Nanobody substitutions against a DUF4240 domain-containing protein

The target, a DUF4240 domain-containing protein from Pseudomonadota: MKENEFWGIIDRSNDQDDFEKEILEYLCTLSTNSIIQFQNEFLSVMSCAHQFRLLEANFIISSYVSDDVFYSFRAWLISKGSEKYSKALEDPETIAEWLKTDEVENIYYSKISQLAETAFLANGENADNFFESIIYPEDPRMVIKWPESKEEFRRKYPKLVSKYWNQKLINELH

The starting binder, a nanobody numbered sequentially along its chain: QVQLQESGGGLVQPGGSLRLSCAASGTLLGILTLGWYRQAPGKERELVASIELFGEADYAESVEGRFTISRDNVKNTLYLQMNSLKPEDTAMYYCRDERSGSWGQGTQVTVSS

Structure prediction before any mutation:
């Protein structure tokens, strides 16, 4: 499966409320080999998004990051389609143009990374065959140098900081 | 996921000092706001102090002027310097990542003559 075919599947459904259900239903119509190739391309695209600037954007949006959080953020970004994905890789500030503040928690509800496995198992296959067939790319090394002040964050990411930066969160979490 | 581990608790006499530490560990870790909480036997867990990434801190009235929260962003370690300790400060002390809601396991502080 070529990258353009992968994005064709994602972009077909990405504007719908139930777009993950529509992707899953489509994947269930594919051969098990095509399902595996979809997952391989998903992981390749995930690896391309393994960049410090996107980690910084994830931190500003969500006020915390770790490797698991960043995986979910990148998977979610892919689910938004090729245009939003490509623009965010070029400039993470573009995320602020369309991500609403009340939708930030929805980032971590996305199941996009699991749809290929779900479709593969629905064809009567076992999970061991799925994982044995997947090609796991090595993530690019990341030079991690966090901005040293809020002003440095604001200079680098003015739109993200203005929209998502939460300065205080005390007493309301109890 | 972030893992939080407290240390530095113990038994101390009234007027004494302790320094608590909380090591935050994880891959690609960034945490905007960290807090210290405490829970005395039979009481609800309460916020003691919180600190944002670049040093803005807030304190509960009961500890203001006696306790100092700080963080080392290179080591991802949170500190609580507790001075002029009182018997009322006796509690289990917990570290928290305020945004993810993750807790440490706690460290006991006992202030007794």
């Amino acid at each position: 499966m070529k990258e353009n075919e992968f994005w064709g599947i994602i972009d077909r459904s990405n504007d719908q409320d139930d777009f993950e259900k529509e992707i899953l239903e489509y994947l269930c119509t594919l051969s098990t080999n095509s399902i595996i190739q979809f997952q391989n391309e998903f992981l390749s695209v995930m690896s391309c998004a393994h960049q410090f600037r996107l980690l910084e954007a994830n931190f500003i949006i969500s006020s915390y990051v770790s490797d698991d959080v960043f995986y979910s953020f990148r998977a979610w970004l892919i689910s938004k389609g090729s245009e939003k994905y490509s623009k965010a890789l070029e400039d993470p500030e573009t995320i602020a143009e369309w991500l609403k503040t009340d939708e930030v928690e929805n980032i971590y509800y996305s199941k996009i990374s699991q749809l290929a496995e779900t479709a593969f198992l629905a064809n009567g296959e076992n999970a061991d065959n799925f994982f044995e067939s997947i090609i796991y790319p090595e993530d690019p090394r990341m030079v991690i140098k966090w901005p040293e002040s809020k002003e440095e964050f604001r200079r680098k990411y003015p739109k993200l900081v203005s929209k998502y930066w939460n300065q205080k969160l005390i007493n309301e979490l109890h | 996921q972030v893992q939080l581990q407290e240390s530095g608790g113990g038994l101390v006499q009234p007027g004494g000092s302790l320094r608590l530490s909380c090591a935050a560990s994880g891959t690609l870790l960034g945490i905007l706001t960290l807090g210290w909480y405490r829970q005395a036997p039979g009481k609800e867990r309460e916020l003691v102090a919180s600190i944002e990434l670049f040093g803005e801190a807030d304190y509960a009235e009961s500890v203001e002027g006696r306790f100092t929260i700080s963080r080392d962003n290179v080591k991802n370690t949170l500190y609580l310097q507790m001075n002029s300790l009182k018997p009322e400060d006796t509690a289990m002390y917990y570290c928290r990542d305020e945004r993810s809601g993750s807790w440490g396991q706690g460290t006991q502080v006992t202030v007794s003559s």

All structures and outcomes here are computed predictions, not laboratory measurements.

Q: What is L28K, in the binder's CDR1, predicted to do to binding?

A: Binding becomes far weaker, so the starting design stays. Binder L28 rests against target L55 and D67, whereas the lysine variant cannot be placed reliably. Although lysine could in principle pair with D67, this site seems to prefer leucine's nonpolar shape.

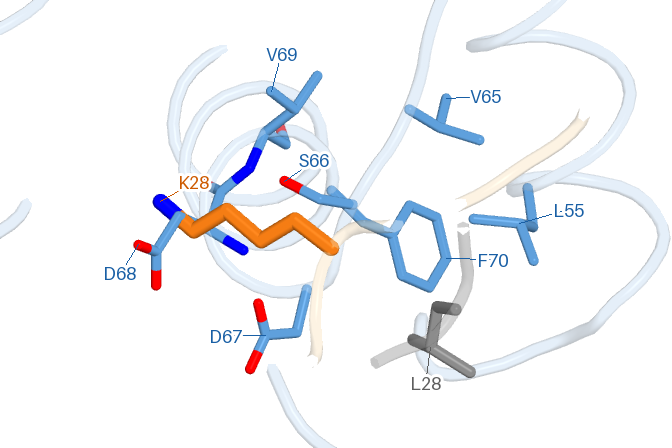
L28K overlaid on the earlier pose near target L55 and D67, with the old side chain gray, the new one orange and target residues blue. The close-ups each come from a single predicted structure, whose polar contacts are dashed; some don't hold up in repeat predictions, and the text doesn't count them.

Q: How should a variant with L28I and, in CDR3, R99G rank against the best design so far?

A: Below it in predicted binding, so neither is kept. Binder I28 only grazes target Y64 and V65, and G99 gives up arginine's packing against target S63 and Y64. The binder shifts, engaging target L55 and V65 through L29 but losing hydrogen bonds to target D67 and D68. Either substitution could be responsible.

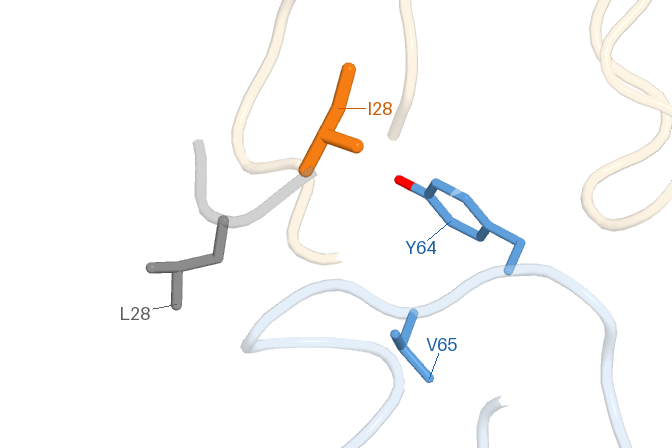
L28I near target Y64 and V65, with the old binder overlaid on the new pose.

Q: Is the CDR2 variant E52W predicted to be a poorer binder?

A: Yes, much poorer, and it is dropped. Binder E52 just brushes target N166, Q167 and K168, and with tryptophan no dependable arrangement emerges. The large ring may not fit beside this polar loop.

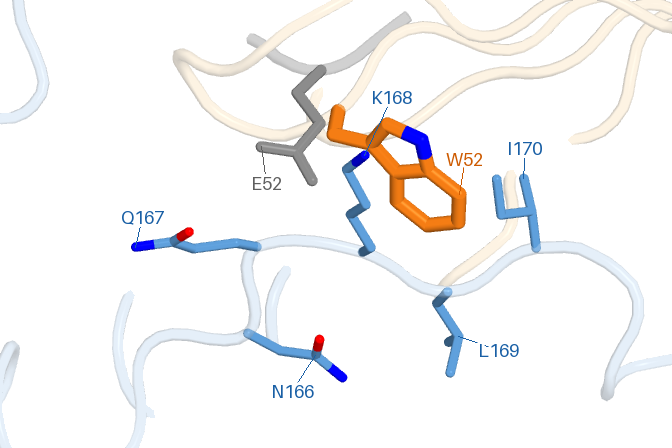
E52W overlaid on the earlier pose beside target N166, Q167 and K168.

Q: Might G30L, in CDR1, weaken predicted binding?

A: No, it strengthens it, and G30L is carried forward. Binder G30 offers only a backbone hydrogen bond to target V65. Leucine keeps that bond and nestles against target F59 and W146, while binder L28 also reaches target M142. Covering those aromatic rings with a nonpolar side chain probably explains the gain.

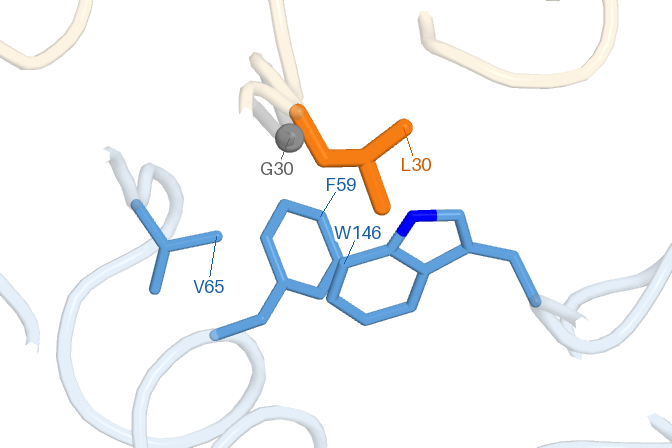
G30L with target F59, V65 and W146.

Q: True or false: F54L, in CDR2, makes predicted binding weaker.

A: True, far weaker, so F54 stays. Its ring lies against the target's P147 to K150 stretch, F153 and W165, while the leucine variant has no trustworthy placement. Hydrophobicity alone appears insufficient here, where a broad, flat ring may be needed.

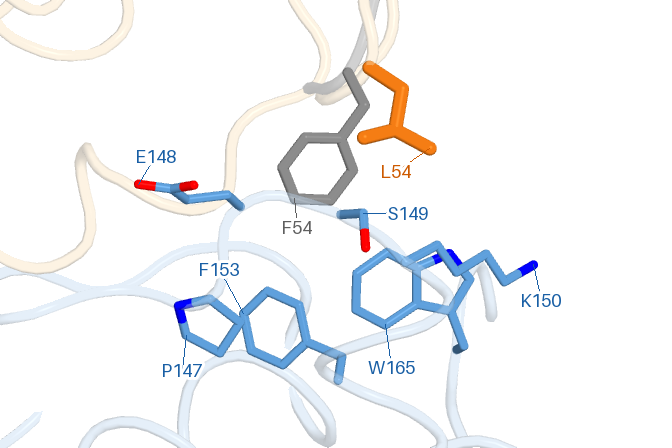
F54L overlaid on the earlier pose among target P147 to K150, F153 and W165.

Q: What predicted consequence do L28D and R99N together have?

A: Binding weakens greatly, and both are discarded. Binder L28 touches target L55, D67, M142 and I144. Aspartate abandons the nonpolar partners and brings its negative charge close to D67. Binder N99 keeps target S63 but loses Y64. Repulsion is a plausible cause, though the two effects are not separated.

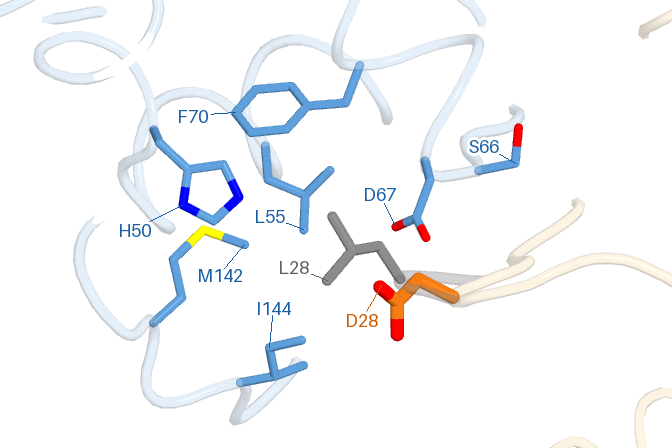
L28D near target L55, D67, M142 and I144.

Q: Where should the CDR1 pair L28V and L30P rank in predicted binding?

A: Far below the best design so far, which keeps both leucines. The variant's position on the target is uncertain. Valine may fall short of target L55, M142 and I144. Proline lacks a backbone NH and restricts the loop, which could disturb the bond to target V65 and the fit against F59 and W146.

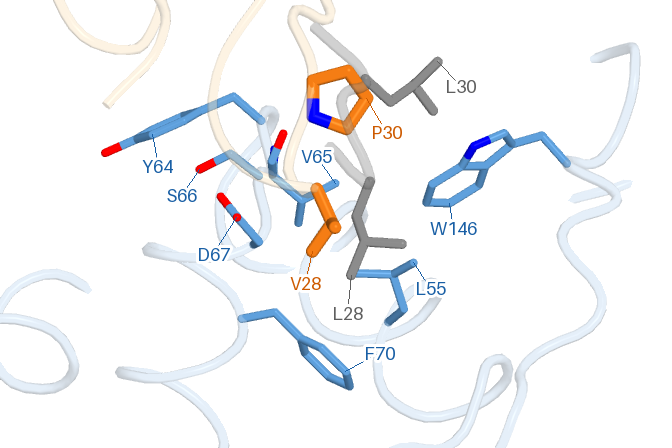
L28V and L30P overlaid on the earlier pose near target L55, V65, D67 and W146.

Q: Is F54I expected to make a poorer binder?

A: Yes, a much poorer one, and it is set aside. Like leucine, isoleucine yields no credible complex. This supports the inference that the site by target F153 and W165 needs the size or aromatic face of binder F54.

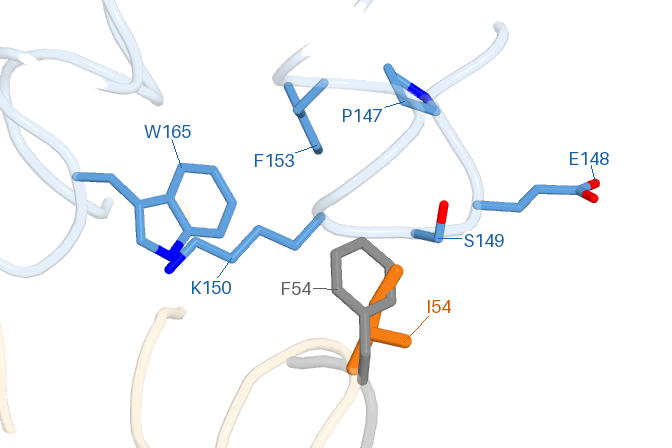
F54I overlaid on the earlier pose among target P147 to K150, F153 and W165.

Q: Could L29V, in CDR1, make this a weaker binder in the prediction?

A: It makes it stronger, and L29V is retained. Binder L29 only skims target V65, S66 and W146, whereas valine sits against S66. Hydrogen bonds rearrange: binder Q1 gains one to target S66, L28 gains one to target D67, and T27 changes how it bonds to D67. Although binder L28 loses target M142, the shorter side chain may let the loop settle better.

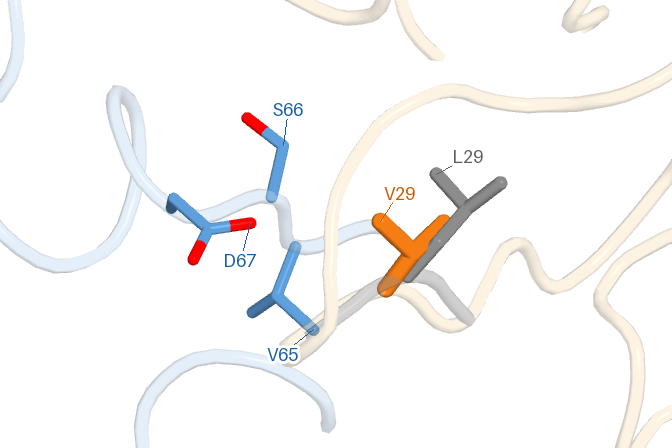
L29V beside target V65, S66 and D67.

Q: True or false: E98Y, in CDR3, weakens predicted binding.

A: True, and it is not adopted. Binder E98 has no lasting target contact, while tyrosine meets target L169 and E172 and hydrogen bonds to the latter. Binder I31 and F54 also pick up target Y64 and W165, respectively. These added contacts do not explain the decline.

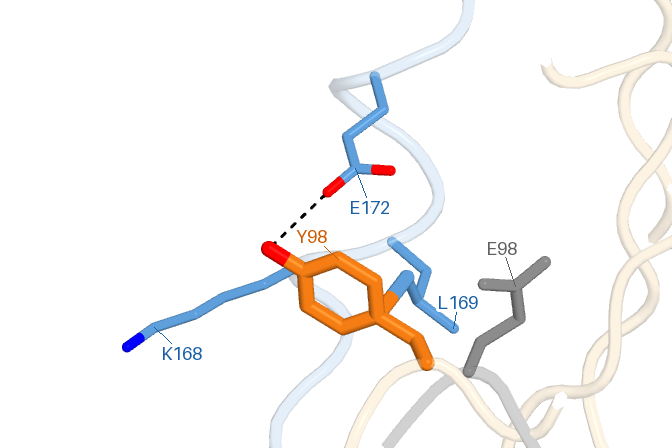
E98Y near target K168, L169 and E172.

Q: How do T27W in CDR1 and R96Y in CDR3 together affect predicted binding?

A: It becomes weaker, so neither is kept. Binder W27 leans on target D67 and bonds to its backbone, but lacks threonine's side-chain hydrogen bond. Binder Q1 and L28 lose their bonds to target S66 and D67, though some packing is added elsewhere. Position 96 makes no consistent contact either way, yet cannot be excluded as a cause.

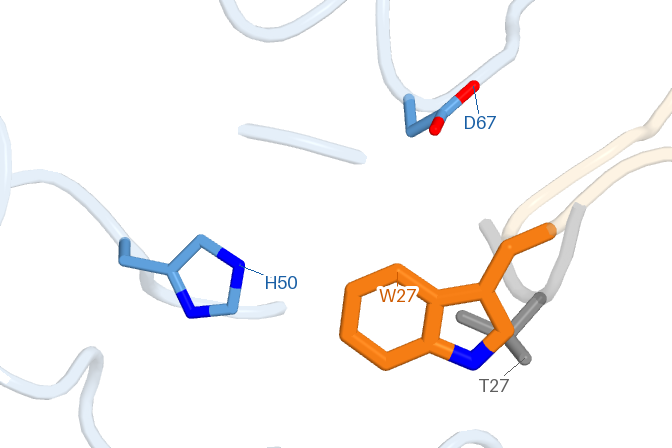
T27W near target H50 and D67.

Q: How should the CDR2 variant L53A rank against the best design so far?

A: Far below it in predicted binding, so L53 remains. Leucine presses against target F59, which alanine does not reach. The binder moves, and its Q1, T27 and L28 lose backbone hydrogen bonds to target S66 and D67. This suggests that L53 helps brace the wider interface.

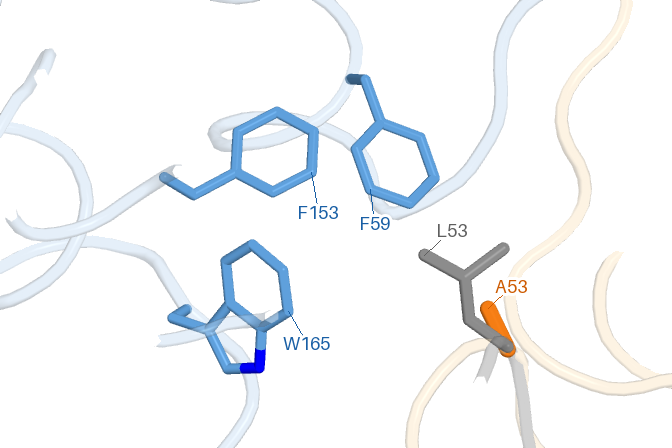
L53A near target F59, F153 and W165.

Q: Is a variant with V29A and L30V predicted to be a poorer binder?

A: Yes, markedly, and both are rejected. Binder V29 touches target S66, and L30 covers target F59 and W146. With both shortened, no convincing complex forms. Lost reach is a reasonable guess, but neither substitution is tested alone.

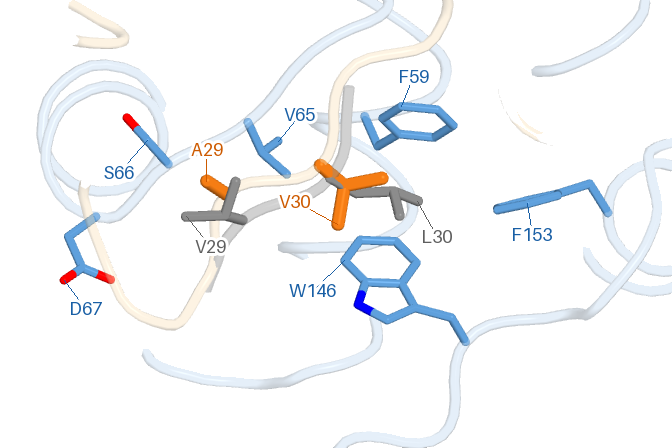
V29A and L30V near target F59, S66 and W146.

Q: Would G101S, in CDR3, weaken predicted binding?

A: No, binding is about equivalent, and the best design so far stands. Neither glycine nor serine holds a contact with the target, which probably explains the indifference.

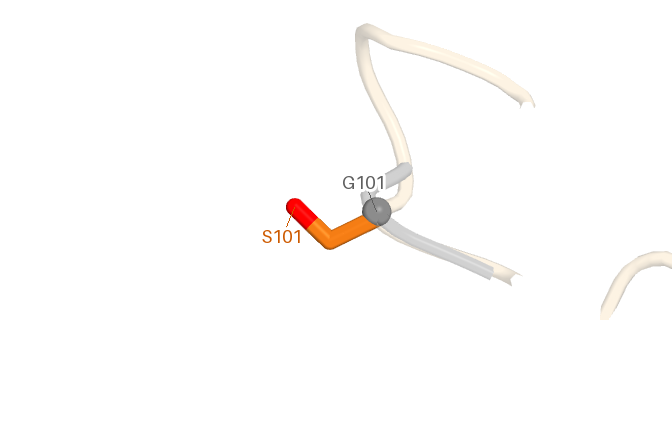
G101S, with no target residue close enough to be drawn.

Q: True or false: G26D, in CDR1, makes predicted binding weaker.

A: True, by a wide margin, so G26 stays. Glycine scarcely meets target D67. Aspartate hydrogen bonds to that residue's backbone but also crowds its negative charge. Binder Q1 and T27 lose bonds to target S66 and D67, and binder L32 loses target F59. Repulsion likely outweighs the new bond, and glycine's flexibility may also be missed.

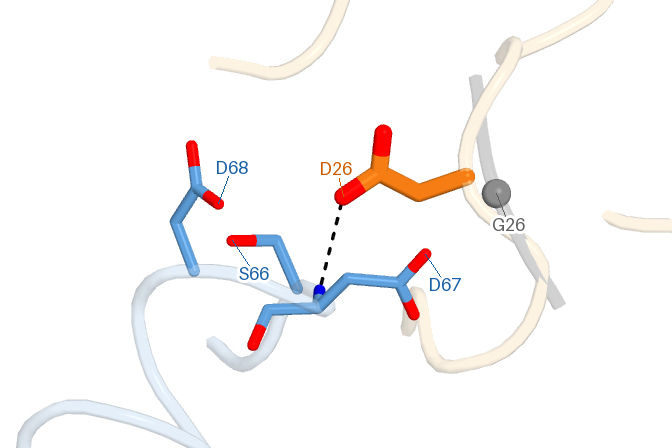
G26D beside target S66, D67 and D68.

Q: What is the predicted consequence of T27N with the CDR3 substitution D97F?

A: Binding becomes stronger, and both are carried forward. Binder N27 lies against target D67 with a backbone-to-backbone bond, replacing threonine's bonding. Binder D97 hardly reaches target Y64, but F97 packs against it, as does binder I31. Binder L47 gains target L169, Q1 switches from target S66 to D68, and L28 loses target L55 and its bond to D67. Aromatic packing is an appealing explanation, but the credit belongs to the pair.

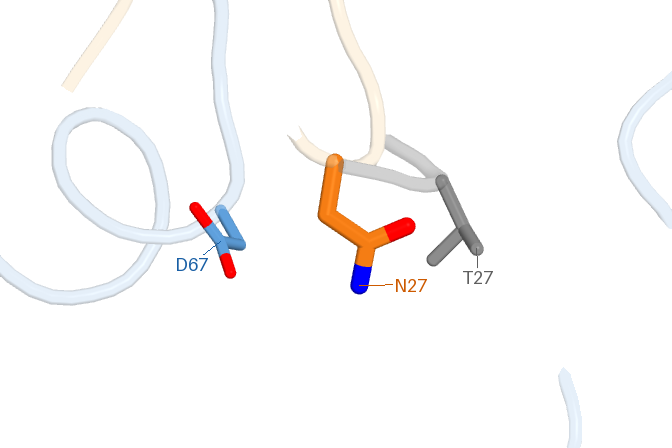
T27N beside target D67.

Q: Where should the CDR1 pair N27Y and I31W rank in predicted binding?

A: Far below the best design so far, so both are dropped. Binder Y27 preserves the contacts with target D67, and W31 still meets target Y64. Elsewhere, binder L28 and V29 regain target L55 and S66, but binder V2 loses Y64, and binder L47 and S50 lose target L169. The bulkier rings may unsettle the fit, though the contacts do not clearly explain so large a drop.

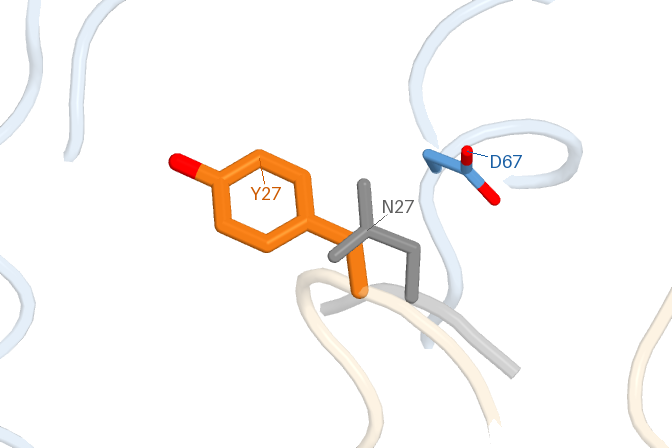
N27Y beside target D67.

The best design overall carries T27N, L29V, G30L and D97F, and is predicted to bind far better than the start, with a confidently modelled interface: QVQLQESGGGLVQPGGSLRLSCAASGNLVLILTLGWYRQAPGKERELVASIELFGEADYAESVEGRFTISRDNVKNTLYLQMNSLKPEDTAMYYCRFERSGSWGQGTQVTVSS

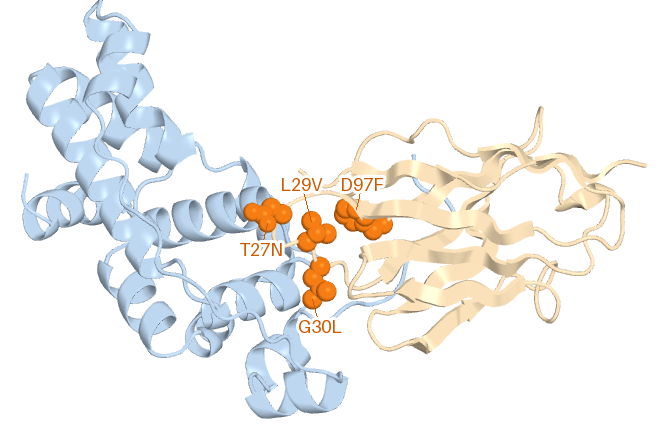
The final complex, with the target pale blue, the binder pale orange and side chains that differ from the start as orange spheres.

The predictions favor a binder whose CDR1 backbone bonds to target S63, V65 and D67 through positions 32, 30 and 27, with a compact valine at 29. They favor leucine at binder 28 beside target I144, at 30 against target F59 and W146, and at 53 against F59. Binder 54 appears to need an aromatic ring by target F153 and W165. Binder I31, F97 and R99 gather around target Y64, with F97 supported only in combination with N27. Framework Y37, L47 and W103 meet target L169 to L173, but are untested.

The predictions disfavor negative charge near target D67, lysine at binder 28, smaller side chains at 53 or 54, tryptophan at 52 and tyrosine at 98. Large rings at 27 and 31 and shorter side chains at 30 also fare poorly, though only paired substitutions test them.